Client: The target is the DUF2867 domain-containing protein from Gallaecimonas xiamenensis: MIVSHSLPEQALLRPYAQSGAYTDCYLMTLPGPVHLAHFVEAFYSSSVFKFERTLLGLALGKKASDQDAAALGRSQVSQFSAWQVEERTDTQLLLRFGDTRSWFMVETAADTSRLYFGSAVLPRKVDVEGKGVFSAGFHLLSGFHHRYSQALLRSALKRLPKVQNA

The starting nanobody, numbered sequentially along its chain, is: QVQLVQSGGGLVQAGGSLRLSCAASVRISDINLMGWYRQAPGKQRELVADIFIDGTIFYADSGKGRFTISRDNAKNTVYLQMNRLKPEDTAVYYCHANYEDGPPQEAWGQGTQVTVSS

Predicted complex (target, then binder):
Amino acid sequence: MIVSHSLPEQALLRPYAQSGAYTDCYLMTLPGPVHLAHFVEAFYSSSVFKFERTLLGLALGKKASDQDAAALGRSQVSQFSAWQVEERTDTQLLLRFGDTRSWFMVETAADTSRLYFGSAVLPRKVDVEGKGVFSAGFHLLSGFHHRYSQALLRSALKRLPKVQNA
Amino acid sequence: QVQLVQSGGGLVQAGGSLRLSCAASVRISDINLMGWYRQAPGKQRELVADIFIDGTIFYADSGKGRFTISRDNAKNTVYLQMNRLKPEDTAVYYCHANYEDGPPQEAWGQGTQVTVSS
Repeated sequence: MIVSHSLPEQALLRPYAQSGAYTDCYLMTLPGPVHLAHFVEAFYSSSVFKFERTLLGLALGKKASDQDAAALGRSQVSQFSAWQVEERTDTQLLLRFGDTRSWFMVETAADTSRLYFGSAVLPRKVDVEGKGVFSAGFHLLSGFHHRYSQALLRSALKRLPKVQNA
Repeated sequence: QVQLVQSGGGLVQAGGSLRLSCAASVRISDINLMGWYRQAPGKQRELVADIFIDGTIFYADSGKGRFTISRDNAKNTVYLQMNRLKPEDTAVYYCHANYEDGPPQEAWGQGTQVTVSS
């Protein structure tokens, strides 16, 4: 099951929320130990994300392979397609693509693991109260983003056993 | 605006048992995730157990095999049954809820001291 969740205190995405960026966070629980490297690889080699990789290859010339996704998961690269690694720990990964951020965190345990995925979108400006000011188009697209994030995560969960057994 | 009221806790000898209760001000069948955290003196708050709206359960390794989370929708209450308690289980235990009211929101209980003497 995938739920919307508040950003944990230790989340690398949290400074963006505090600065007025749009943020979201999704949490899921899975059987067995799941480590960051495999979660990231499964996400970026999943069937839903492969569709996005194809579009980015056609539109921007930013190609990526499953081998590139594996290298990203294992901390062997600082760039993946159009994303650059902004920050990384043993349990978290923060990627930057223009005004967007993608964030991953794991809490690994022997019998179960908790997996987090989140996004940030930087505002065009902030108001006098420190809140981000977003375009009208942003609000229309945020509903799609929620559904797309869920589809990405479900696709990653389907991919994960194959990644772990490779 | 969800309020969580905790009960239970106290002093117990090692090997003993306690049951913590957490009553919500709304139907817990409408709450995405409820669970228990603990904070020992000088340490960061850590997750102990969670139960998702669909009944999926997570247990942290520290209490695995000894702690059981459960819920009673009729009483709007979540429980943590703690068995075979150890001195290292001594902490303030907090009930937690994650729910949607537009964006996701959190609620925390007032905290309950659990002290396990050797």

Consultant: Nothing here is measured in an assay; all structures and effects on binding are a model's predictions.

Client: Does binding rise after D54I, in the binder's CDR2?

Consultant: No, it is predicted to fall. Both aspartate and isoleucine rest against target M1. A greasy side chain might seem a natural partner for methionine, but it finds no new neighbours, and the contacts don't explain the drop. The starting design remains the running best.

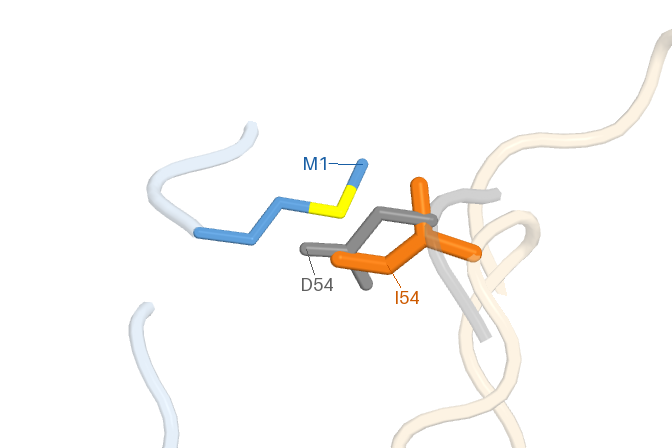
D54I beside target M1, with the old side chain gray, the new one orange and the target blue. Here and below, any dashes link polar atoms that lie close in one sampled model; only those that persist from model to model count as bonds in the text.

Client: Would F58Y, also in CDR2, likely compromise the binder's hold?

Consultant: Yes, the predicted hold loosens. Phenylalanine lies against target T29, A109, T112, S113 and R114, while tyrosine keeps only T29 and T112. Binder D61 also ends up near the like-charged target D111. The added hydroxyl may fit poorly and shift the binder.

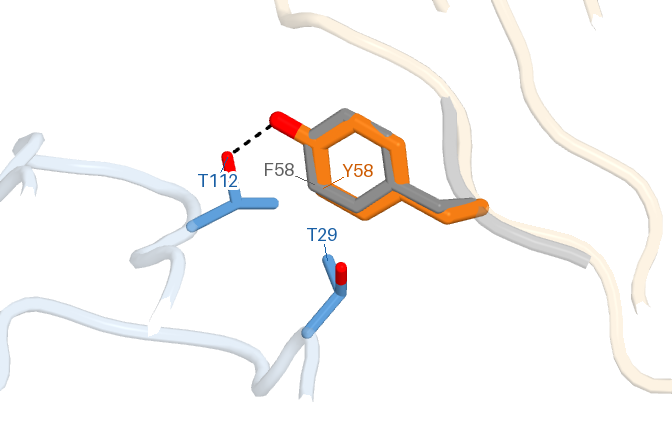
F58Y with target T29 and T112, the old binder laid onto the new pose.

Client: How would you classify F52W in CDR2: affinity-enhancing, affinity-reducing or neutral?

Consultant: Neutral, by prediction. Tryptophan keeps phenylalanine's contacts with target M1, V3, L27 and T29 and adds M28, but binder F58 loses target T29. The gain and loss may cancel, and F52 stays.

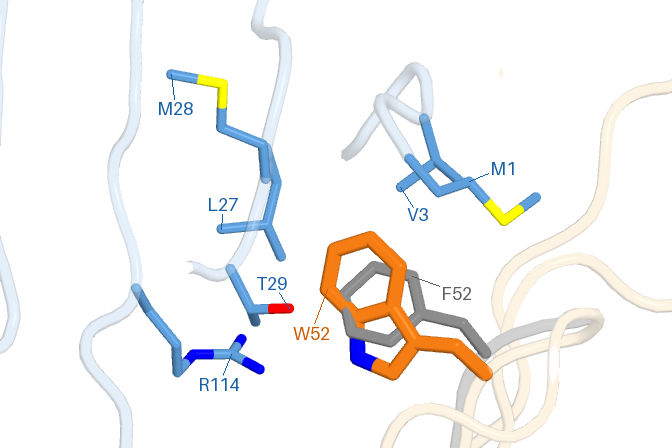
F52W among target M1, V3, L27, M28, T29 and R114.

Client: Is the CDR2 candidate D50E worth pursuing for binding?

Consultant: No, it is expected to bind worse. Either acid forms a salt bridge with target R114, but the longer one seems to unsettle its neighbours. Binder F58 loses target A109 and S113, and binder D61 stops resting on A109 and approaches the negative target D111. A new hydrogen bond from binder E106 to target S6 apparently doesn't compensate.

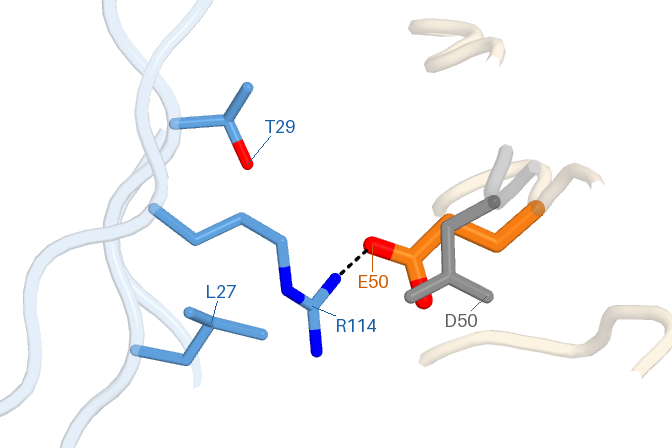
D50E with target L27, T29 and R114.

Client: Is F58L predicted to strengthen or weaken binding?

Consultant: To weaken it greatly. This candidate can't be placed reliably on the target, so its contacts are unknown. Leucine presumably can't replace the broad, flat ring that spans target T29, A109 and T112 through R114.

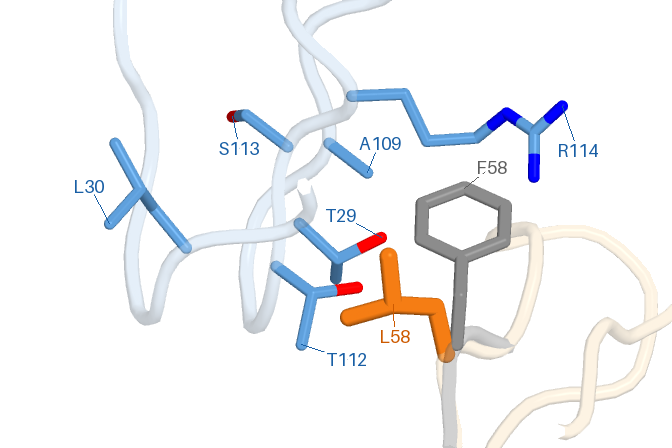
F58L laid onto the earlier design's pose, near target T29, A109, T112, S113 and R114.

Client: True or false: D54Y would outperform the running best.

Consultant: False, it is predicted to underperform. Aspartate touches target M1, but with tyrosine there is no trustworthy pose to compare. Taken with D54I, this suggests that bulky, largely hydrophobic side chains don't suit the position.

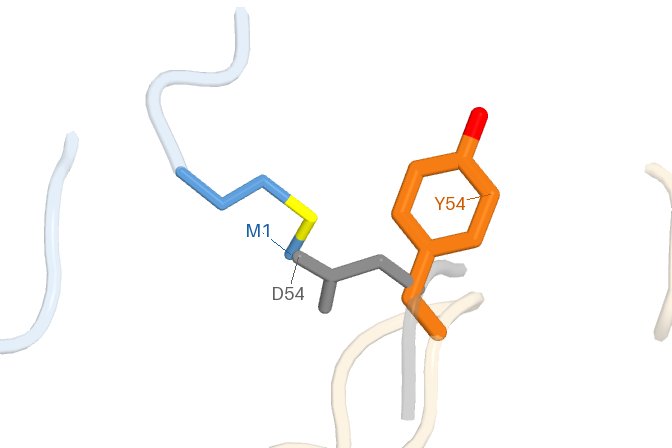
D54Y beside target M1.

Client: Does binding rise after E106D, in CDR3?

Consultant: No, computed binding stays flat. Glutamate leans on target S6, whereas the shorter aspartate hydrogen-bonds to it. That may be an even trade, since a new hydrogen bond must replace bonds to water. The starting design is still the running best.

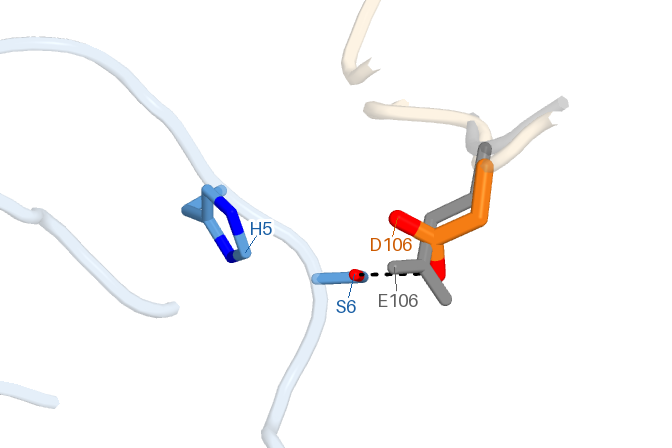
E106D with target H5 and S6.

Client: Would L33E, in CDR1, likely compromise the hold?

Consultant: Unlikely; the hold is predicted to tighten. Leucine only grazes target H5, L27 and R114. Glutamate hydrogen-bonds to H5 and forms a salt bridge with R114, the arginine that binder D50 already engages. These polar pairings seem to outweigh the packing lost between binder N32 and target V3, and between binder F58 and target T29. This candidate becomes the running best.

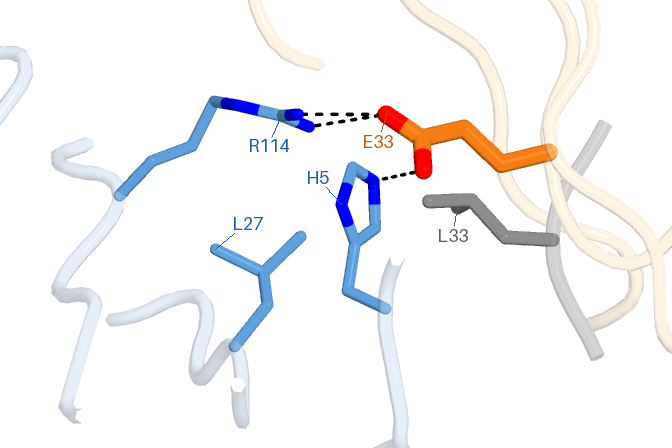
L33E with target H5, L27 and R114.

Client: On that background, is F52L affinity-enhancing, affinity-reducing or neutral?

Consultant: Affinity-enhancing, as modelled. Phenylalanine presses against target M1, V3 and L27, while leucine merely brushes those and T29. However, binder N32 regains target V3 and hydrogen-bonds to the backbone of target S4. The smaller side chain may give CDR1 room to settle. F52L joins L33E in the running best.

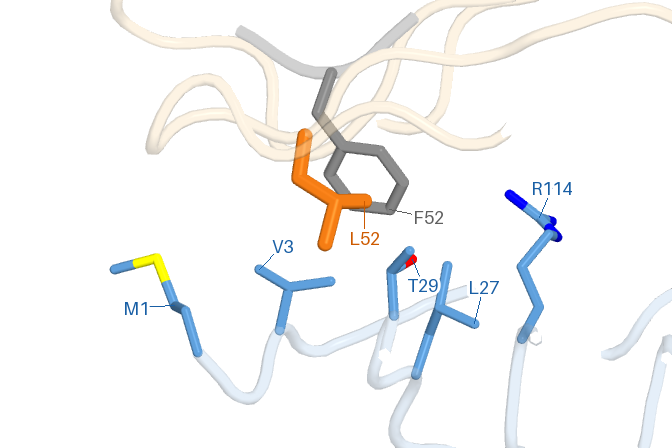
F52L among target M1, V3, L27, T29 and R114.

Client: Is P104T, in CDR3, worth pursuing?

Consultant: No, its predicted binding is worse. Proline lies along target S4, H5 and S6; threonine keeps only H5, and binder N32 slips off target V3. Binder N98, E100 and E106 gain hydrogen bonds to target H5, S4 and S6 respectively, but proline's fit and rigidity appear to matter more.

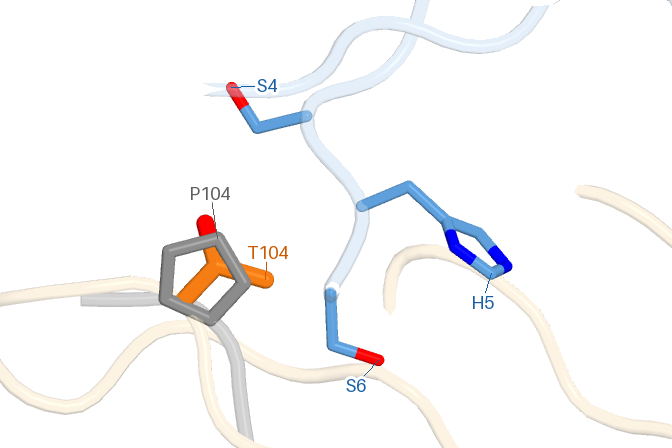
P104T with target S4, H5 and S6.

Client: Is N98H, also in CDR3, predicted to strengthen or weaken binding?

Consultant: To weaken it sharply. Asparagine sits against target H5 and hydrogen-bonds to both the backbone and side chain of target S6. Histidine touches and hydrogen-bonds to both residues but lacks the backbone bond. Binder N32 and P104 lose their packing with target V3 and S4 respectively, although binder E100 gains a hydrogen bond to S4. The ring may be too bulky here.

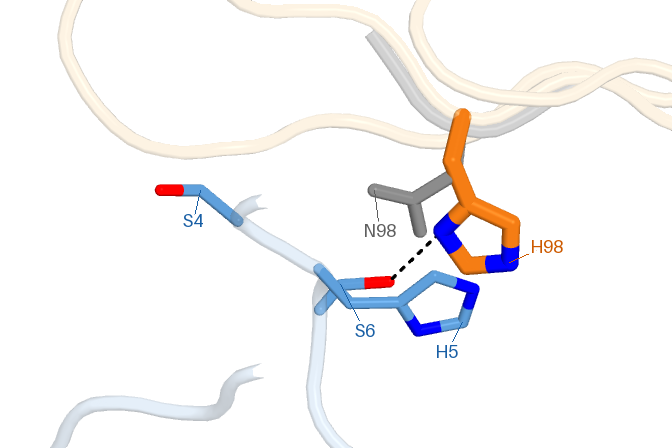
N98H with target S4, H5 and S6.

Client: True or false: D54G would outperform the running best.

Consultant: False, the two are predicted to tie. Glycine gives up nearly all of aspartate's contact with target M1, so neither that contact nor the charge seems essential. The trouble with isoleucine and tyrosine probably lies in what they add. D54 stays.

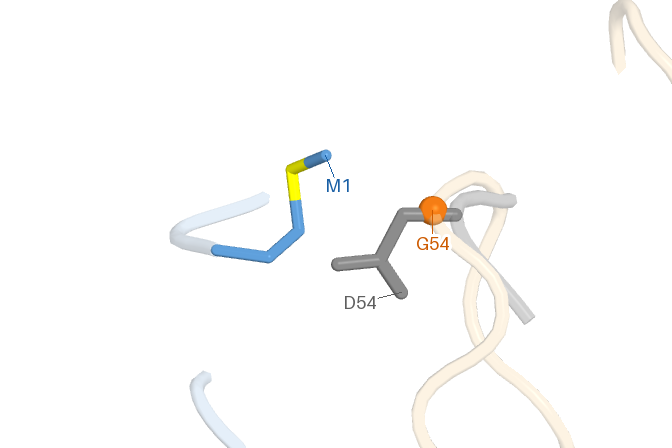
D54G beside target M1.

Client: Does binding rise after the CDR1 mutation N32D?

Consultant: No, it falls in the prediction. Aspartate still touches target V3 but loses the hydrogen bond to the target S4 backbone, which binder N98 now engages. A plausible reason is that asparagine's amide can donate a hydrogen bond, while aspartate's charged carboxylate cannot.

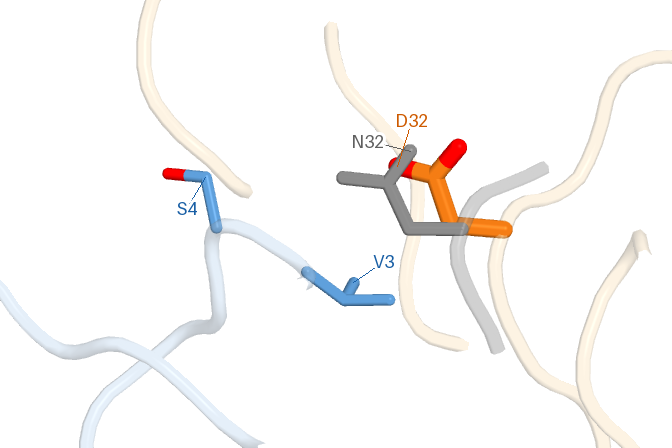
N32D with target V3 and S4.

Client: Would N98Y likely compromise the hold?

Consultant: Yes, the expected loss is severe. No dependable pose emerges, so any reason is tentative, but a large ring probably can't reproduce asparagine's close fit against target H5 and S6.

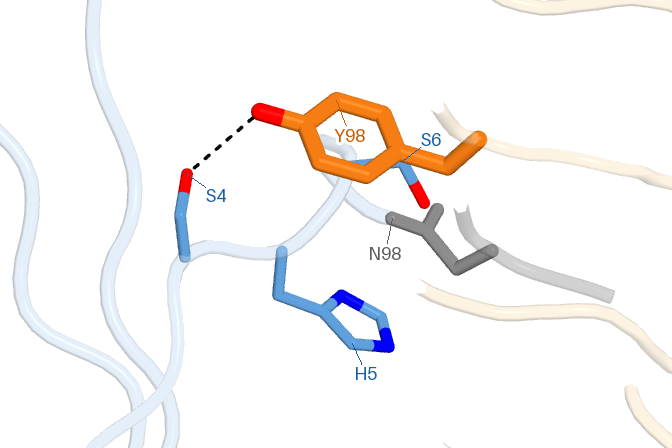
N98Y with target S4, H5 and S6.

Client: How would you classify the effect of Y59S, in CDR2, on affinity?

Consultant: As neutral in the model. Both residues hydrogen-bond to target T112 through the binder's backbone, which likely makes the side chain unimportant to that bond. The mutation isn't carried forward.

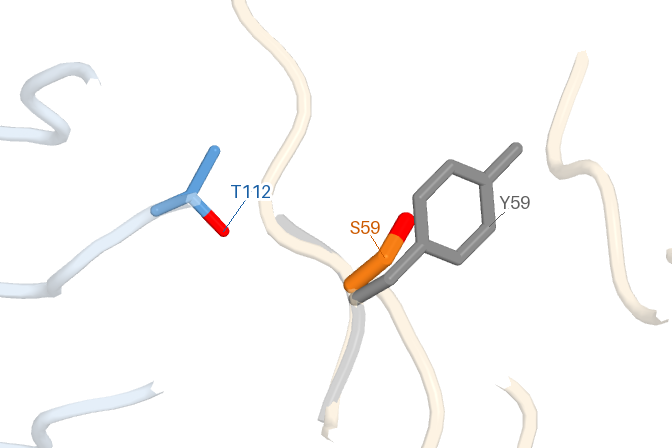
Y59S beside target T112.

Client: Is N98Q worth pursuing for binding?

Consultant: No, it is predicted to bind worse. Glutamine preserves asparagine's contacts with target H5 and S6, and binder E106 gains a hydrogen bond to S6. Yet binder N32 loses both target V3 and the S4 backbone. The extra methylene may keep the local bonds at the price of displacing CDR1.

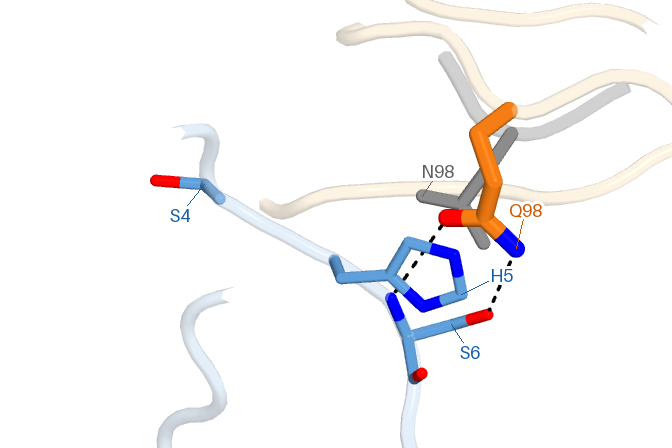
N98Q with target S4, H5 and S6.

Client: Which design is best overall?

Consultant: The one carrying L33E and F52L: QVQLVQSGGGLVQAGGSLRLSCAASVRISDINEMGWYRQAPGKQRELVADILIDGTIFYADSGKGRFTISRDNAKNTVYLQMNRLKPEDTAVYYCHANYEDGPPQEAWGQGTQVTVSS

It is predicted to bind far better than the starting design, with moderate confidence in the modelled interface.

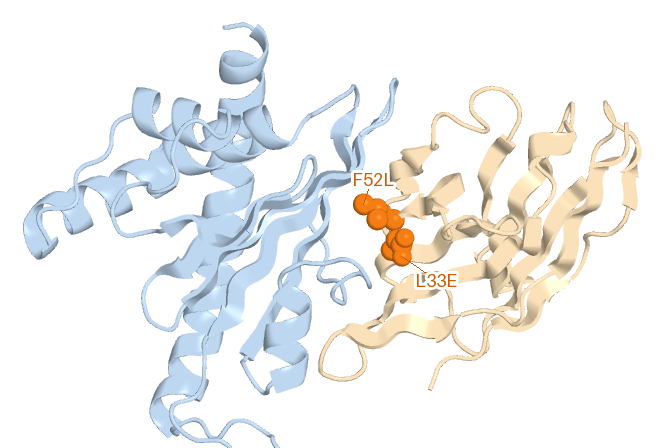
The whole final complex, target pale blue and binder pale orange, with the L33E and F52L side chains as orange spheres.

Client: What does this target want from a binder?

Consultant: The predictions favor acids around target R114: glutamate at binder position 33, which also reaches target H5, and the short aspartate at 50. They favor phenylalanine at binder position 58, lying across target A109 and the T112 to R114 strand, and leucine over an aromatic ring at binder position 52.

Along the target's V3 to S6 loop, they favor compact asparagines at binder positions 32 and 98 for bonds to the target backbone, and proline at 104 for packing. The binder's framework adds modelled contacts that no mutation probes: R45 and K64 form salt bridges with target E9 and D111, L47 meets target R114, and D61 engages target A109 and A110.

The predictions disfavor bulky hydrophobic residues at binder position 54, tyrosine or leucine at 58, aspartate at 32, threonine at 104, and larger side chains at 50 or 98, even chemically similar ones. Extra contacts alone don't ensure better predicted binding, so judge each mutation by what happens to its neighbours too.